The target is an OmpR/PhoB-type domain-containing protein from the Terrabacteria group.

Target sequence: MPAHQVQRGTEQIALTPLEFDLLVALARKPRQVFTREVLLEQVWGYRHAADTRLVNVHVQRLRSKVETDPEHPEVVLTVRGVGYKAGPP

Starting nanobody binder, numbered sequentially along the chain: QVQLAETGGGLVQPGGARTLSCAASESVSNLHIMGWYRQAPGKPRELVAEILSVGIIIYGDSLKGRFTISRDNAANTVNLQMNNLAPEDTALYYCNALLATEYGNELYWGQGTQVTVSS

All structures and binding effects here are computed, not measured.

## Mutant 1

In the binder, G55 of CDR2 grazes target Q7, R8 and G9, and the backbone of T101 in CDR3 hydrogen-bonds to target R31. What is the expected effect of G55->Y + T101->I?

It is expected to diminish binding relative to the reference, the best design so far, which remains the starting nanobody. Y55 lies against target Q7, R8 and V75 and forms a backbone hydrogen bond with Q7, while I101 keeps the bond to R31. The binder shifts, gaining a backbone bond from I57 to target Q5 but losing the bond from S53 to target G87. Making room for tyrosine may force this move, though neither swap is tested alone.

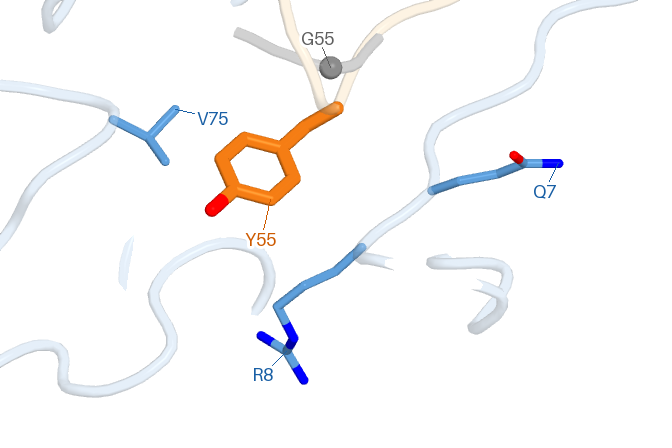
G55->Y near target Q7, R8 and V75, with the old binder laid onto the new pose (old residue gray, new orange, target blue). In every panel, a dashed line is a polar contact in that particular model; the text follows the consensus of the predictions, so the two can differ.

## Mutant 2

Binder L52 rests on L23 and A27 of a target helix, and I57 pairs its backbone with Q7 of a target strand. Is L52->T + I57->T predicted to be the better binder?

No, it is predicted to be far worse, and its placement on the target is uncertain. Both swaps put a smaller, more polar side chain into CDR2, which probably removes useful nonpolar surface.

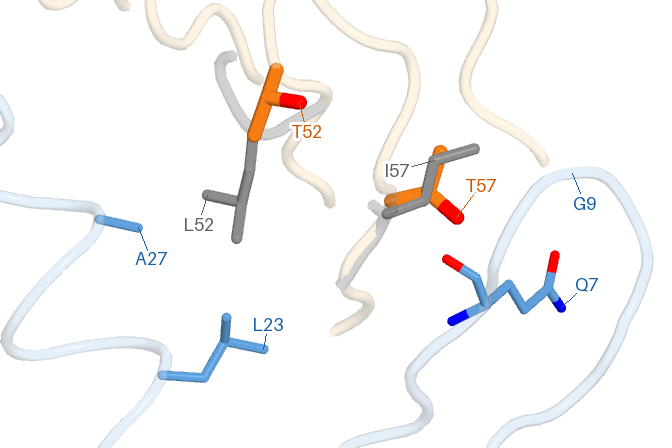
L52->T + I57->T laid onto the reference pose, near target Q7, G9, L23 and A27.

## Mutant 3

In the binder's CDR3, E102 only brushes target R31, and N105 skims target R28, K29 and P30. Would E102->R + N105->S make binding worse or better?

Neither, according to the prediction, so the reference stays. The new residues hold no lasting contact with the target, which may be why even a charge reversal matters little.

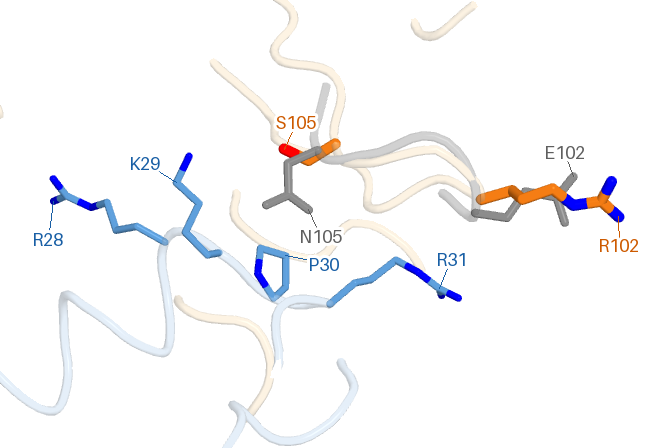
E102->R + N105->S beside target R28, K29, P30 and R31.

## Mutant 4

Binder I56 sits against target R8 and V75, and L98 in CDR3 against target P30. Should we expect I56->E + L98->R to boost binding?

No, expect a steep decline. No dependable complex emerges. Both swaps put a charge where a hydrocarbon side chain meets the target, and stripping water from either charge could be costly, even with R8 near the glutamate.

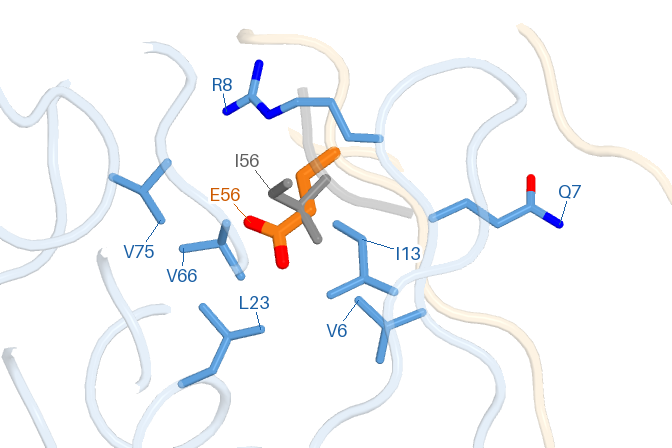
I56->E laid onto the reference pose, among target residues including V6, R8, I13 and V75.

## Mutant 5

Binder V54 contacts target loop residues E74, V75 and G87, while I57 bonds to the backbone of target Q7. Should V54->T + I57->T bind worse than the reference?

Yes, it is predicted to bind far worse, with no reliable binding position. Threonine keeps the branched shape of both residues but brings a hydroxyl, so added polarity, or lost bulk at 57, is a plausible cause.

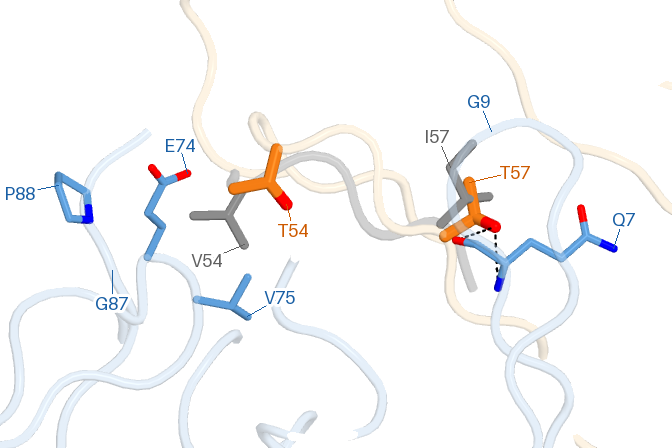
V54->T + I57->T with target Q7, G9, E74, V75, G87 and P88.

## Mutant 6

Next to binder I57 and its backbone bond with target Q7, I58 leans on target H4 and F20. Is binding preserved, improved or reduced following I57->H + I58->T?

It is greatly reduced in the prediction, and the new contacts cannot be read with confidence. Threonine may cover the F20 ring less well than isoleucine, but the histidine could be equally responsible.

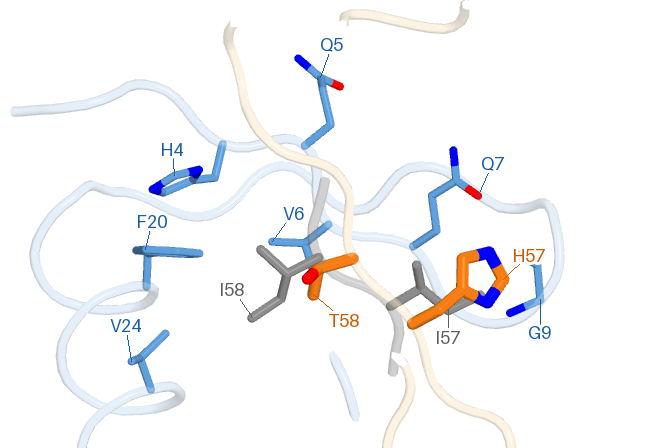
I57->H + I58->T laid onto the reference pose, near target H4, Q7, G9 and F20.

## Mutant 7

H32, in the binder's CDR1, touches target P30 and P89. What should H32->L do to binding?

It is expected to diminish binding sharply, leaving no well-defined pose. Flat rings often sit well against proline, and branched leucine may lack the shape or the polarity that suits this spot.

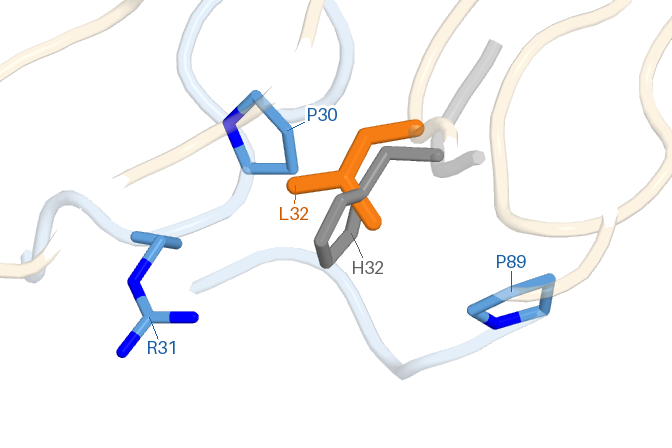
H32->L beside target P30, R31 and P89.

## Mutant 8

Binder S53 hydrogen-bonds to the backbone of target G87 and touches P89, while I57 pairs with target Q7. Is S53->D + I57->G predicted to beat the reference?

No, it is predicted to be much worse, and how it would dock is unclear. Glycine may loosen the paired backbone, and aspartate may sit poorly near the target's backbone oxygens. The two effects cannot be separated.

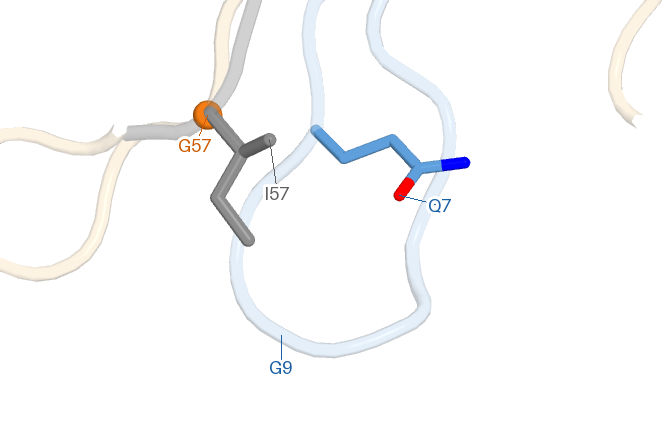
I57->G beside target Q7 and G9.

## Mutant 9

Would S53->Q alone, replacing the binder serine that bonds to target G87 and touches P89, make binding worse or better?

The computed answer is better, and this mutant becomes the reference. Q53 gives up the hydrogen bond and settles against target P88, which binder V54 now also reaches. Binder H32 loses target P89, and L52 loses target L23. The longer side chain may fit the target's C-terminal loop well enough to outweigh these losses.

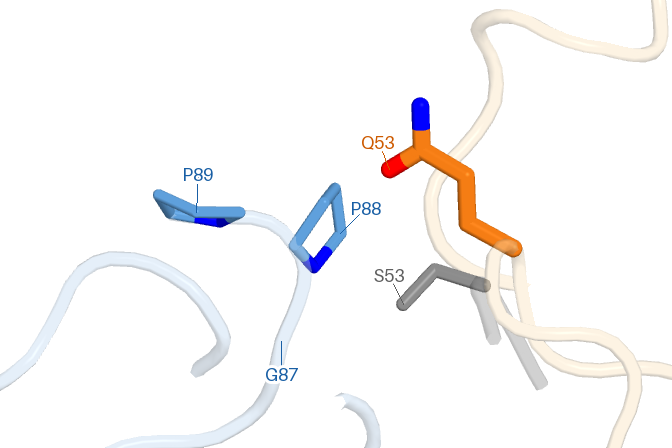
S53->Q with target G87, P88 and P89.

## Mutant 10

In the new reference, binder H32 meets target P30 and I58 meets target F20. Is a boost likely from H32->M + I58->H?

No, a large decline is expected, with no trustworthy pose. Losing the ring at 32 would fit the H32->L result, although a polar histidine against F20 may also hurt.

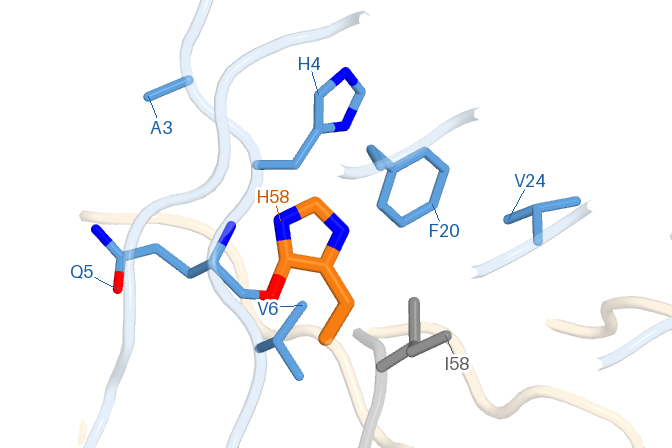
I58->H among target A3, H4, Q5, V6, F20 and V24.

## Mutant 11

Binder I57 holds target Q7 through its backbone. Should I57->R bind worse than the reference?

Yes, far worse by prediction. Yet R57 keeps that pairing and adds hydrogen bonds to target Q7 and the G9 backbone. Elsewhere, binder Q53 bonds to target G87 and H32 regains P89, while binder V54 comes away from G87 and P88. Hydrogen bonds must compete with water, so the new ones may not repay the lost nonpolar contact.

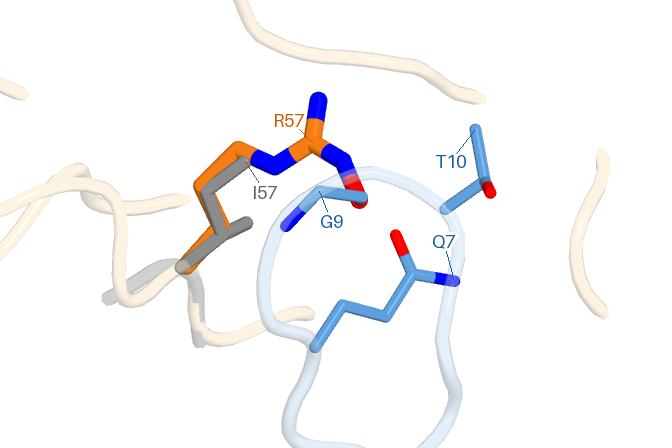
I57->R beside target Q7, G9 and T10.

## Mutant 12

Binder L52 rests on A27 of the target helix. Does L52->Y preserve, improve or reduce binding?

Predicted binding is greatly reduced. Y52 still rests on A27, so the contacts do not explain the drop. The ring may simply be too bulky this close to the helix.

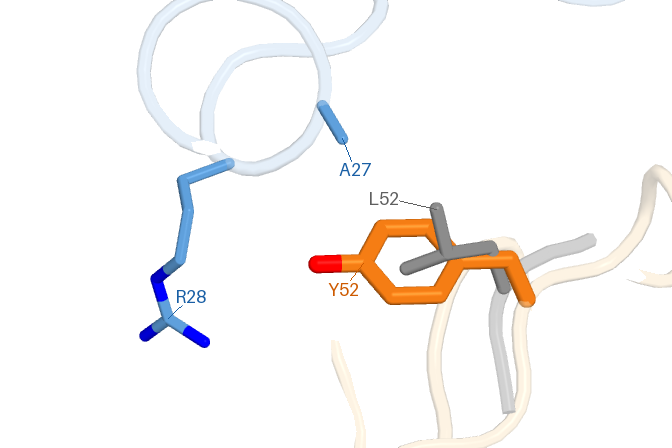
L52->Y next to target A27 and R28.

## Mutant 13

Binder V54 lies against target V75, G87 and P88, while G55 lightly touches target Q7, R8 and G9. What effect is expected from V54->I + G55->L?

Essentially none is expected, and the reference is kept. The binder shifts so that L55 reaches target V6, V66 and V75 and pairs with the Q7 backbone, and Q53 bonds to the V75 backbone. Binder I54 has no stable contact, however, and Q53 and I56 lose their earlier packing. Gains and losses appear to cancel.

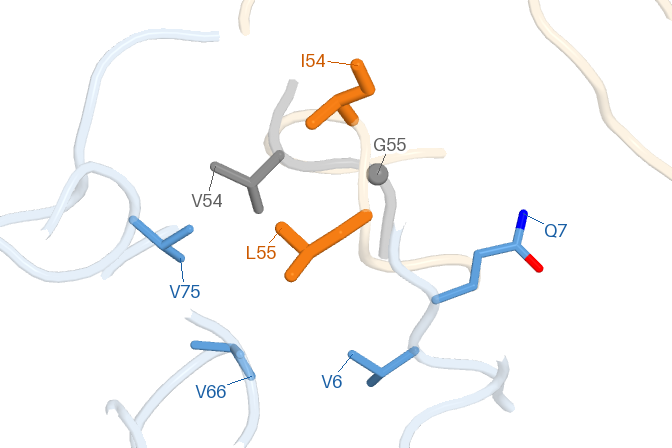
V54->I + G55->L near target V6, Q7, V66 and V75, with the old binder laid onto the new pose.

## Mutant 14

Binder I57 pairs with the backbone of target Q7, and E102 just grazes target R31. Is I57->M + E102->P predicted to be the better binder?

Yes, it is predicted to be better, and both swaps enter the reference. M57 keeps the backbone bond and also lies along target Q7 and G9, while P102 presses against R31. Flexible, nonpolar methionine may follow the strand's surface more closely, and proline may steady CDR3. Either could supply the gain.

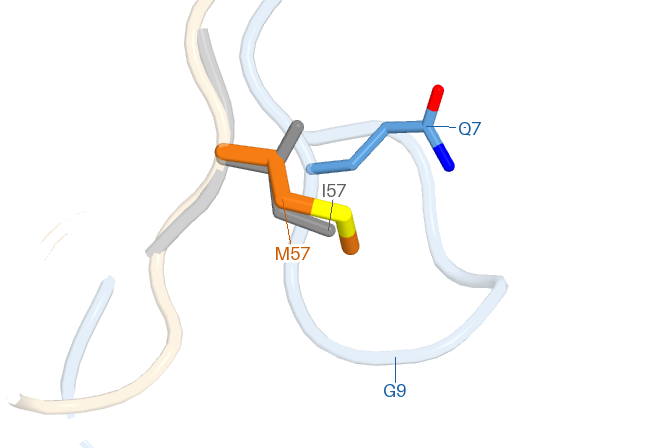
I57->M beside target Q7 and G9.

## Mutant 15

Binder V54 contacts target V75, G87 and P88, whereas L107 in CDR3 has no regular partner on the target. Would V54->T + L107->H make the binder worse or better?

Neither, as modelled, so the swaps are not carried forward. T54 keeps V75 and G87 but not P88, and H107 makes no lasting contact. This tolerance suggests that I57->T is the main problem in mutant 5, though the background differs.

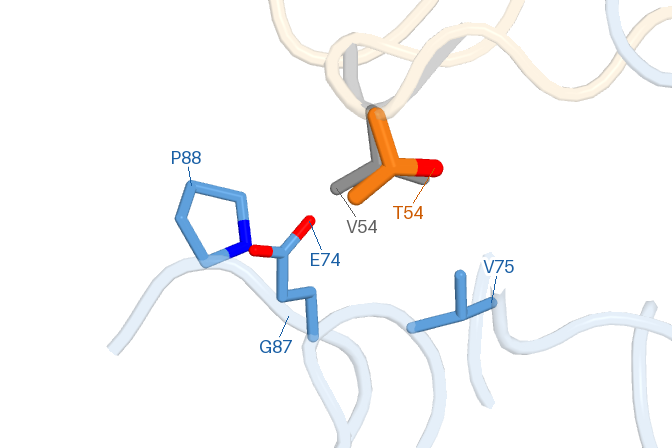
V54->T with target E74, V75, G87 and P88.

## Mutant 16

Binder M57 lies along target Q7 and G9 and bonds to the Q7 backbone. Should we expect M57->N to boost binding?

No, expect a large decline. N57 keeps the backbone bond but loses the packing. Binder V54, I56 and A100 also shed contacts, while H32, L52 and Q53 gain some. Together with the arginine result, this suggests that position 57 needs a nonpolar side chain.

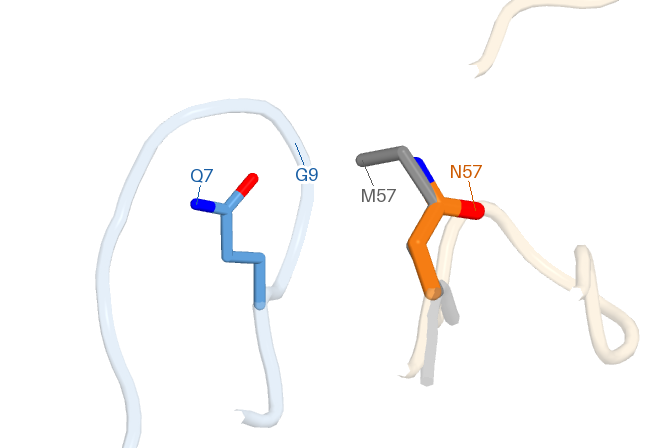
M57->N beside target Q7 and G9.

## Mutant 17

Binder A100 sits against target P30 and R31, and L107 has no stable contact. Should A100->G + L107->H bind worse than the reference?

No, it is predicted to bind better and becomes the reference. G100 only brushes P30 and R31, and H107 finds no steady partner. Binder L98 gains contact with target R28, while T101 and N105 lose hydrogen bonds to target R31 and R28, respectively. These contacts do not readily explain the gain. Glycine may let CDR3 settle differently, and L107->H brings no evident benefit in mutant 15, but neither swap is isolated.

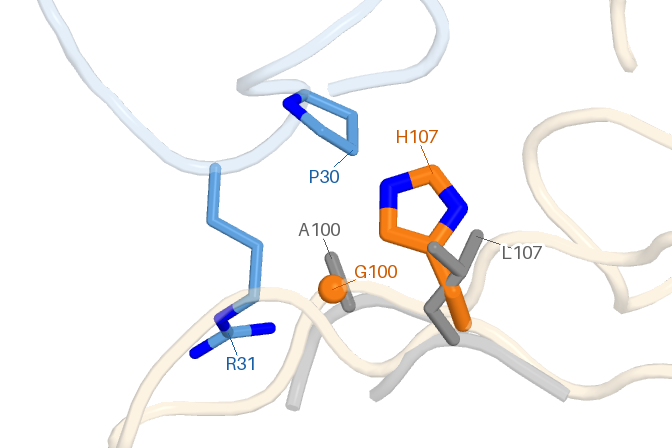
A100->G + L107->H with target P30 and R31.

## Which design comes out best?

Mutant 17 does, carrying S53->Q + I57->M + A100->G + E102->P + L107->H. It is predicted to bind far better than the starting nanobody, with a confidently modelled interface.

Final sequence: QVQLAETGGGLVQPGGARTLSCAASESVSNLHIMGWYRQAPGKPRELVAEILQVGIMIYGDSLKGRFTISRDNAANTVNLQMNNLAPEDTALYYCNALLGTPYGNEHYWGQGTQVTVSS

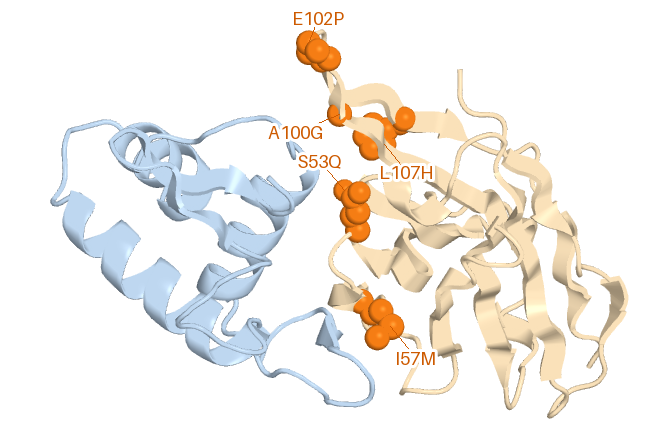
The final complex, with the target pale blue, the binder pale orange and the side chains changed from the start as orange spheres.

## What does this target want from a binder?

The predictions favor a CDR2 that runs along the target's strand, with the backbones of binder M57 and Y59 bonded to target Q7 and Q5. Nonpolar binder side chains surround this pairing: L52 on target A27, I56 on R8 and V75, and I58 on H4 and F20. Position 57 does best with methionine or isoleucine. Toward the target's C-terminal loop, glutamine is favored at 53, and 54 appears to accept valine or threonine.

Around target R28 to R31, the favored design keeps binder H32 against P30, I33 and L98 against R28, and a salt bridge from E50 to R28 that no swap tests. CDR3 is more forgiving, and G100 and P102 each arrive in a favorable pair of swaps.

The predictions argue against polar or charged residues at 57, tyrosine at 52 and leucine at 32. Paired swaps also caution, less firmly, against charge at 56 or 98 and polarity at 58. Extra hydrogen bonds alone are a poor guide to predicted binding on this surface.